Minibinder mutations against a Xylaria bambusicola ricin B lectin domain protein

The target is a ricin B lectin domain-containing protein from Xylaria bambusicola.

Target sequence: MESRPLEELRISQGGATDSQSADSDDSSTIYTPTHTTEPDNNSSASSTHKGSNACAPIAGKTYMICHRESGKVISLKYGTLVTEIPNQLCGCFWKCLEKDGWLGFRETGSGHVLGHDGKGSYRATQNHHKYWEYLQVVPKGNEGYQLGSPRWSTLQLVGIGGDGRTLVDATSSDNAAFWEFTEV

Starting binder: NDDENRVNYTPEQSRVILRYLLLQVRALEAAGDARRAGEYARAFGEIGRLNPRPAREVLEELA

Predicted complex (target, then binder):
């Protein structure tokens, strides 16, 4: 049977002590999208977005991958992986892939797949979805999502380098970047 | 050589990007960050000039 993957499954496990009085069971945190065409409810781009809701990426769909703190998006600019404000020199649309229970992201213009370089940094220079391009999307409630890259015994979270532009292995979970996925 | 690789967005892709940019401008203005709001507004203008109908549609949608 396939892998498994329901990250949601592991996240909202609120092994609540029974009672917190019923109403705190939190099933209501299901980020209900308000199906309106009014944009103030739709893609949350940046910060203080009340009532906004974002979903985890689904294989087969295409997204901008937005860095919540800065509002920049993961992009390829002449083959170099950066976060930038969307512009006409960068490809910033990523098709969500799934293989063996791991997600991945292929940039639509180049066909290259996001992955780590084995040296603490990230690139999109390969067109395959193999171990270095496996990712997990870790829900973090109203903070959005983190991206995790599997290593042989751990899940390495993705961060932003000191230049504010490069993707790097985060030095701790406190330094990991928070992401949001905007469907294209 | 650097500009020859412009990305050709479809109208739907352009609309998604332009909507995202305008929402960022509004959020940054509400937060009082005029400098960053200006950066996103400039990006909106640059993409919108190449994609005028999607830009108009987004401005009307978010008016």
């Amino acid at each position: 049977m396939e892998s498994r993957p329901l990250e949601e499954l592991r996240i909202s496990q609120g092994g609540a002590t029974d009672s917190q009085s019923a109403d705190s069971d939190d099933s209501s945190t299901i980020y209900t999208p308000t199906h309106t065409t009014e944009p103030d409810n739709n893609s949350s781009a940046s910060s203080t977005h009340k009532g906004s809701n974002a979903c985890a990426p689904i294989a087969g769909k295409t997204y901008m991958i937005c860095h919540r703190e800065s509002g920049k998006v993961i992009s390829l600019k002449y083959g170099t992986l950066v976060t930038e404000i969307p512009n006409q020199l960068c490809g910033c649309f990523w098709k969500c892939l799934e293989k063996d229970g791991w997600l991945g992201f292929r940039e639509t213009g180049s066909g290259h797949v996001l992955g780590h370089d084995g040296k603490g940094s990230y690139r999109a220079t390969q067109n395959h979805h193999k171990y270095w391009e496996y990712l997990q999307v870790v829900p973090k409630g109203n903070e959005g999502y983190q991206l995790g890259s599997p290593r042989w015994s751990t899940l390495q979270l993705v961060g932003i380098g000191g230049d504010g532009r490069t993707l790097v292995d985060a030095t701790s979970s406190d330094n990991a970047a928070f992401w949001e996925f905007t469907e294209v | 050589n650097d500009d020859e690789n412009r990305v050709n967005y479809t109208p739907e892709q352009s609309r998604v990007i332009l909507r995202y940019l305008l929402l960022q401008v509004r959020a940054l203005e509400a937060a009082g960050d005029a400098r960053r709001a200006g950066e996103y507004a400039r990006a909106f203008g640059e993409i919108g000039r190449l994609n005028p109908r999607p830009a108009r549609e987004v401005l009307e949608e978010l008016a």

Every structure and every effect on binding described here is computed, not measured.

The first mutant, L to F at position 50, is predicted to bind about as well as the starting binder, which remains the working design. The leucine, in helix 2, rests against target Q88. The ring only grazes that residue, while binder R6 picks up a contact with it.

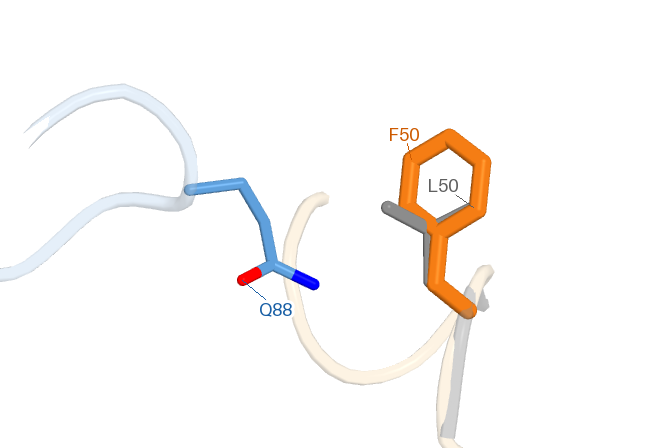
L to F at position 50 beside target Q88, with the old side chain in gray, the new one in orange and the target in blue. Throughout, dashed lines are the polar contacts of just the one model drawn; the text counts only contacts that most of the models share.

Combining Q to E at position 13, E to Y at 39 and L to Q at 62 is expected to hurt badly, and the set is dropped. Position 13 in helix 1 still lies against target F93, position 39 still brushes target I85, and position 62 stays off the interface, but the binder shifts on the target. A charge beside the hydrophobic F93 may be costly, though no single mutation can be blamed.

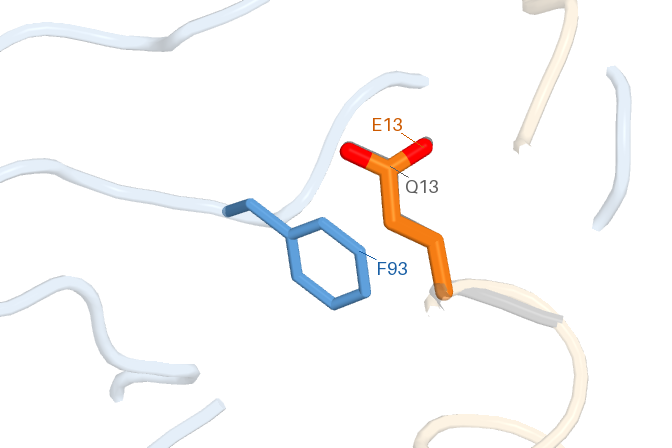
Q to E at position 13 near target F93, with the old binder laid onto the new pose.

V to Y at position 7 leaves predicted binding about level, so valine stays. This loop residue keeps its backbone hydrogen bond to the backbone of target Q88. Its packing moves from target Q88 and C90 to L89, C90 and G91, a wider reach with no evident benefit.

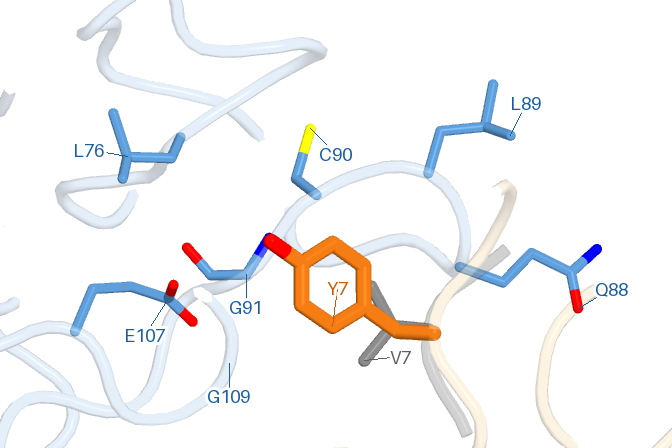
V to Y at position 7 among target Q88, L89, C90 and G91.

A mutant with L to S at position 23, R to N at 36 and N to Q at 51 is predicted to bind worse and is set aside. Position 23 has no lasting contact either way. Position 36 loses its light touch on target E69 and S70, and both position 51 and binder Y9 lose contact with target Q88. These small losses may add up.

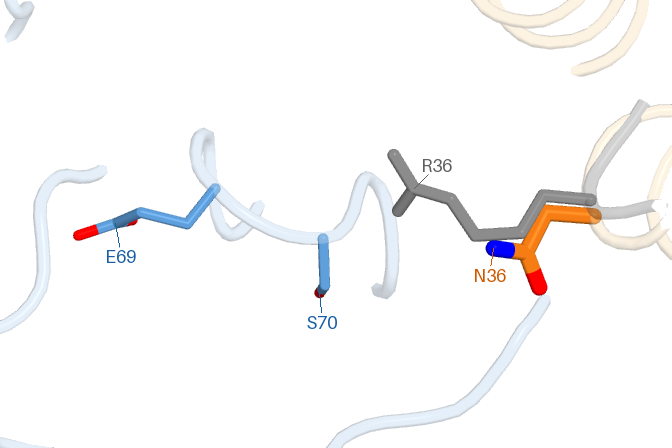
R to N at position 36 near target E69 and S70.

A to G at position 43 is expected to hurt, so alanine is retained. Its methyl group, on helix 2, just reaches target I85 and P86, whereas glycine makes no steady contact. Glycine also tends to destabilize helices, which could contribute.

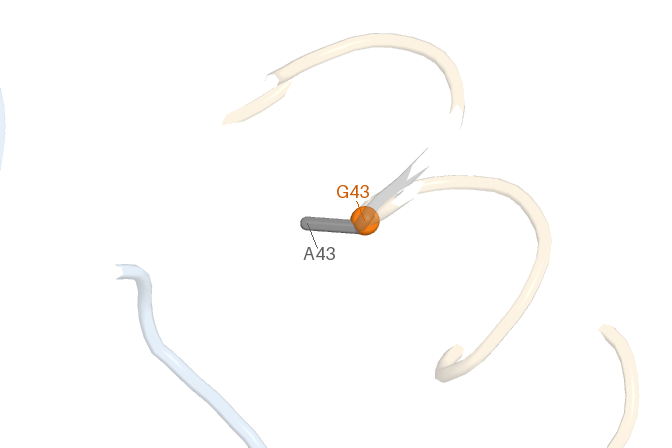
A to G at position 43, with the old binder laid onto the new pose.

Together, D to I at position 3, L to Q at 23 and Q to R at 24 make little predicted difference and are not kept. Positions 3 and 23 stay clear of the target. Binder Q24 only skims target G71, while R24 packs against it and hydrogen bonds to the backbone of target S70. Binder R6 and V7 also gain contacts with target Q88. The contacts do not explain why these additions bring nothing.

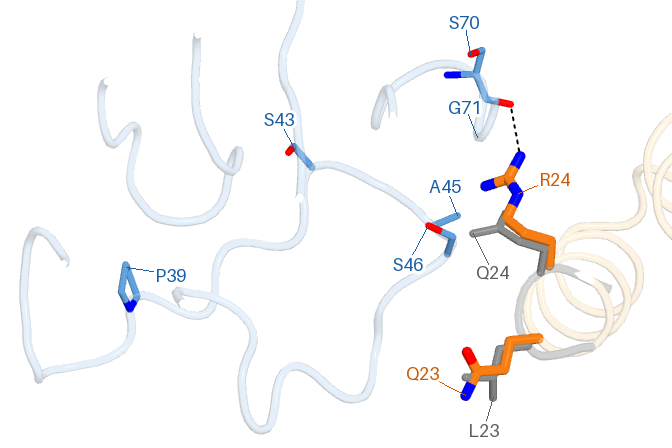
Q to R at position 24 and L to Q at 23, with target residues including S70 and G71.

With V to H at position 7, predicted binding is essentially unchanged, and so is the working design. Histidine keeps the backbone bond to target Q88 and lies against target C90 and G91. As with tyrosine, the backbone pairing seems to matter more than the side chain.

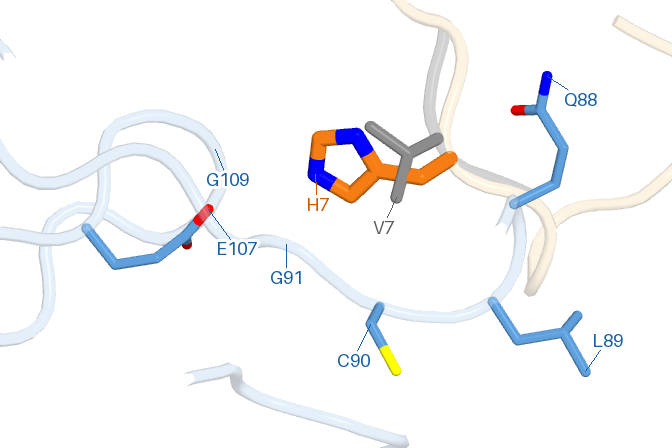
V to H at position 7 beside target Q88, C90 and G91.

Y to W at position 40 is predicted to bind better, and this mutant becomes the working design. The tyrosine, in helix 2, hydrogen bonds to the backbone of target S70, G71 and K72 and rests on G71 and I85. Tryptophan gives up those bonds but covers target G71, K72, I85 and P86, and binder R6 gains contact with target Q88. Broad aromatic packing appears to be worth more here than the hydroxyl's bonds.

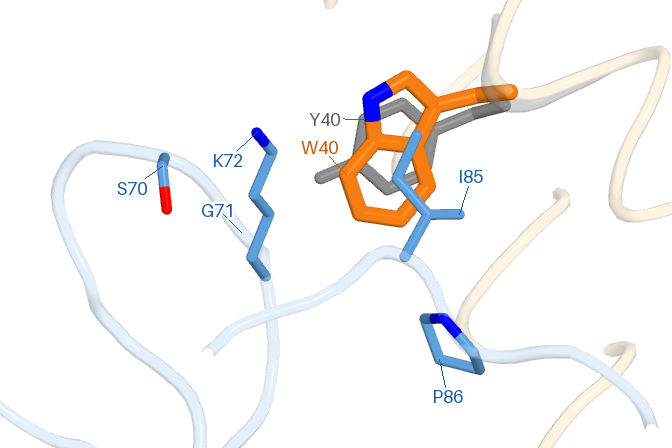
Y to W at position 40 with target S70, G71, K72, I85 and P86.

Changing E to L at position 4, R to N at 6 and W to M at 40 is expected to hurt, and none is adopted. Position 4 is off the interface, and N6 hardly reaches target Q88, where R6 packed. Methionine keeps target G71 and I85 but loses K72 and P86. Binder Y20 also loses target P86, although binder I17 and R36 gain contacts. A flexible chain may replace the ring poorly, but its effect is not isolated.

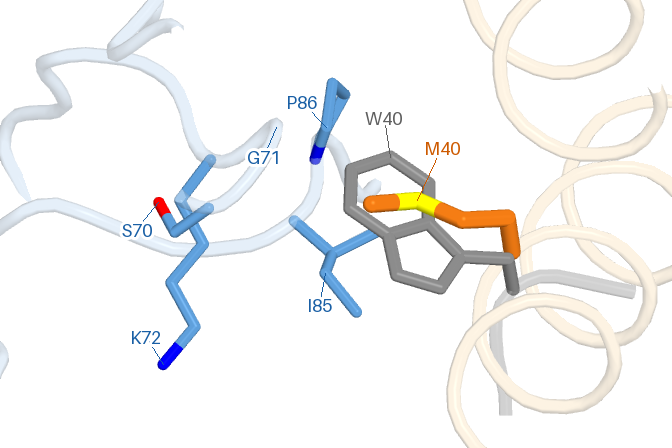
W to M at position 40 with target G71, K72, I85 and P86.

The mutant carrying L to Y at position 21, W to S at 40 and L to T at 50 is predicted to bind far worse and is discarded. In the working design these three hydrophobic residues cover target G71, K72, I85, P86 and Q88. The mutant cannot be placed reliably on the target, so its contacts are unknown. Disturbing so much packing at once is a plausible cause.

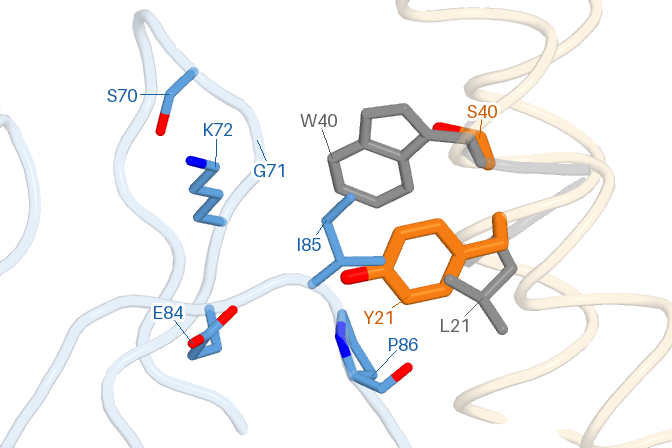
L to Y at position 21 and W to S at 40, laid onto the earlier pose near target G71, I85 and P86.

V to A at position 16, W to F at 40 and I to F at 47 are together expected to help, and all three enter the working design. Alanine still touches target V184, and F40 holds target G71 and I85 while giving up K72 and P86. F47, in helix 2, spans target N87 and Q88, where isoleucine met only N87. New hydrogen bonds link binder R36 to the backbone of target E69 and binder N51 to target Q88. These gains may outweigh the smaller ring at 40, but the credit belongs to the set.

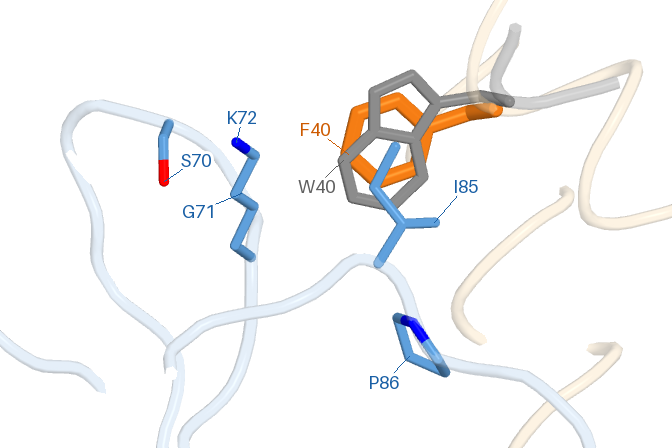
W to F at position 40 with target G71, K72, I85 and P86.

N to H at position 5 is predicted to be neutral and is not carried forward. Both side chains sit against target Y78 from the binder's opening loop, so the ring finds no new partner.

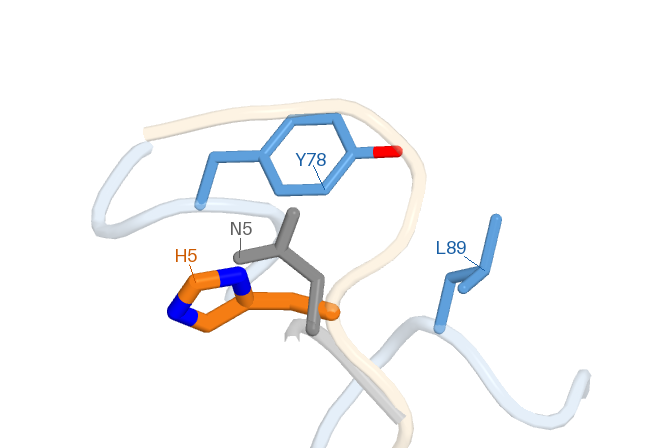
N to H at position 5 near target Y78 and L89, with the old binder laid onto the new pose.

F to D at position 40 is predicted to bind worse, so phenylalanine stays. Aspartate loses target G71 and scarcely reaches I85, and a new contact between binder R36 and target S70 does not compensate. A short, charged side chain probably cannot cover this nonpolar patch as a ring does.

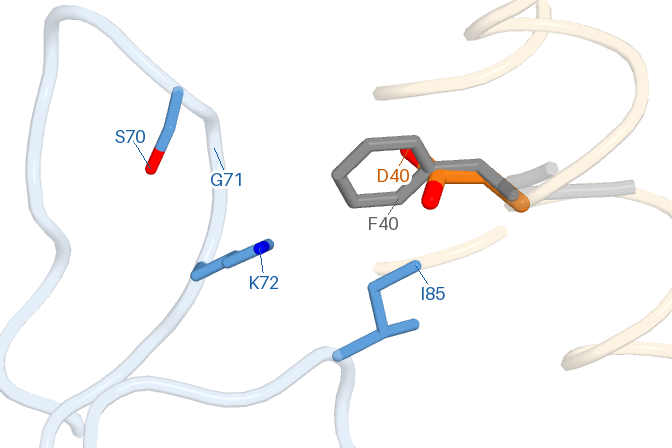
F to D at position 40 with target S70, G71, K72 and I85.

Mutating Y to L at position 9, R to K at 19 and Y to F at 20 is expected to hurt severely, and the working design stands. Position 19 makes no steady contact. L9 still meets target F93, and F20, in helix 1, still meets target M64, C66, V73 and P86. What disappears is hydrogen bonding to the target backbone, from binder Y9 to C90 and C92 and from binder Y20 to G71. This suggests that one or both hydroxyls matter, though neither is removed alone.

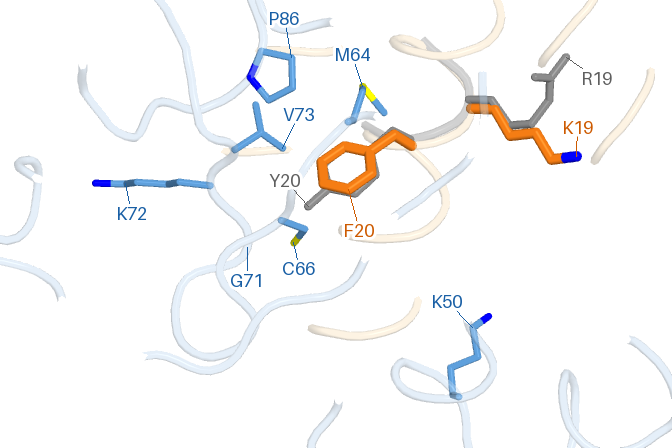
Y to F at position 20 and R to K at 19, with target M64, C66, G71, V73 and P86.

V to I at position 7, E to Q at 39 and F to L at 40 give a mutant predicted to bind much worse, which is dropped. Isoleucine preserves the bonds to target Q88 and adds packing against target L89. Position 39 loses its faint contact with target I85, and L40 keeps I85 but loses target G71. Since position 7 tolerates other mutations, the missing ring is a likely but unproven cause.

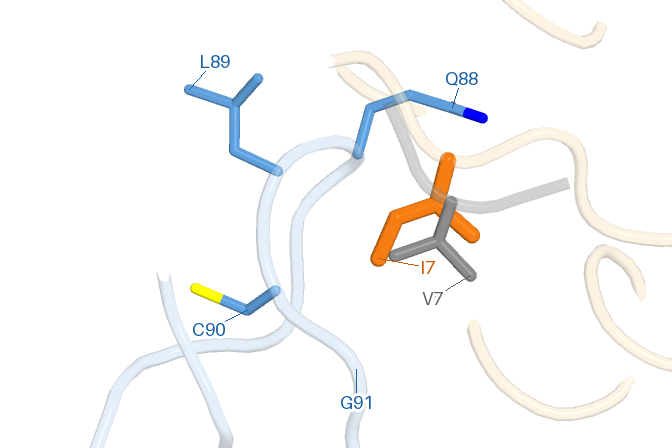
V to I at position 7 beside target Q88, L89, C90 and G91.

N to M at position 5 is expected neither to help nor to hurt, and asparagine stays. Methionine leans on target Y78 just as asparagine and histidine do, suggesting an undemanding contact.

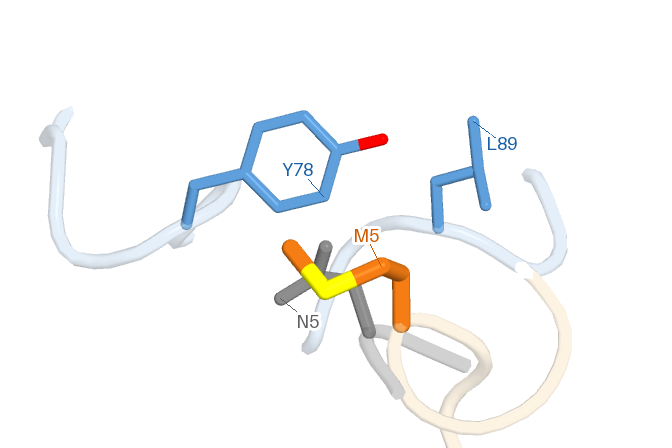
N to M at position 5 near target Y78 and L89.

The best design overall carries V to A at position 16, Y to F at 40 (by way of W) and I to F at 47. It is predicted to bind far better than the starting binder, with a confidently modelled interface.

Final binder: NDDENRVNYTPEQSRAILRYLLLQVRALEAAGDARRAGEFARAFGEFGRLNPRPAREVLEELA

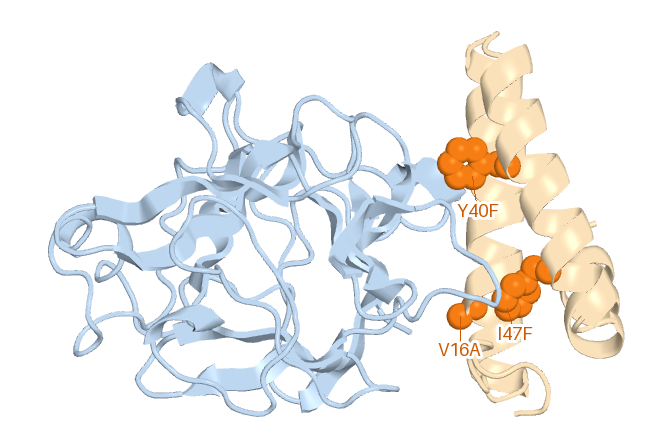
The final complex, with the target in pale blue, the binder in pale orange and the mutated side chains as orange spheres.

The predictions favor a binder that combines aromatic packing with hydrogen bonds to the target's backbone. They favor tyrosine at binder positions 9 and 20, the first against target F93 and bonded to C90 and C92, the second against target M64, C66, V73 and P86 and bonded to G71. Binder position 40 does best with tryptophan or phenylalanine over target G71 and I85. Phenylalanine at 47, over target N87 and Q88, is favored in company with binder A16 and F40. Binder L21 and L50 supply hydrophobic packing, and R36 and N51 add hydrogen bonds. Positions 5 and 7 accept several side chains, with the backbone at 7 staying paired to target Q88.

The predictions argue against aspartate at 40 and glycine at 43. On the less direct evidence of combined mutations, they also disfavor other nonaromatic residues at 40 and replacing the tyrosines at 9 and 20 together.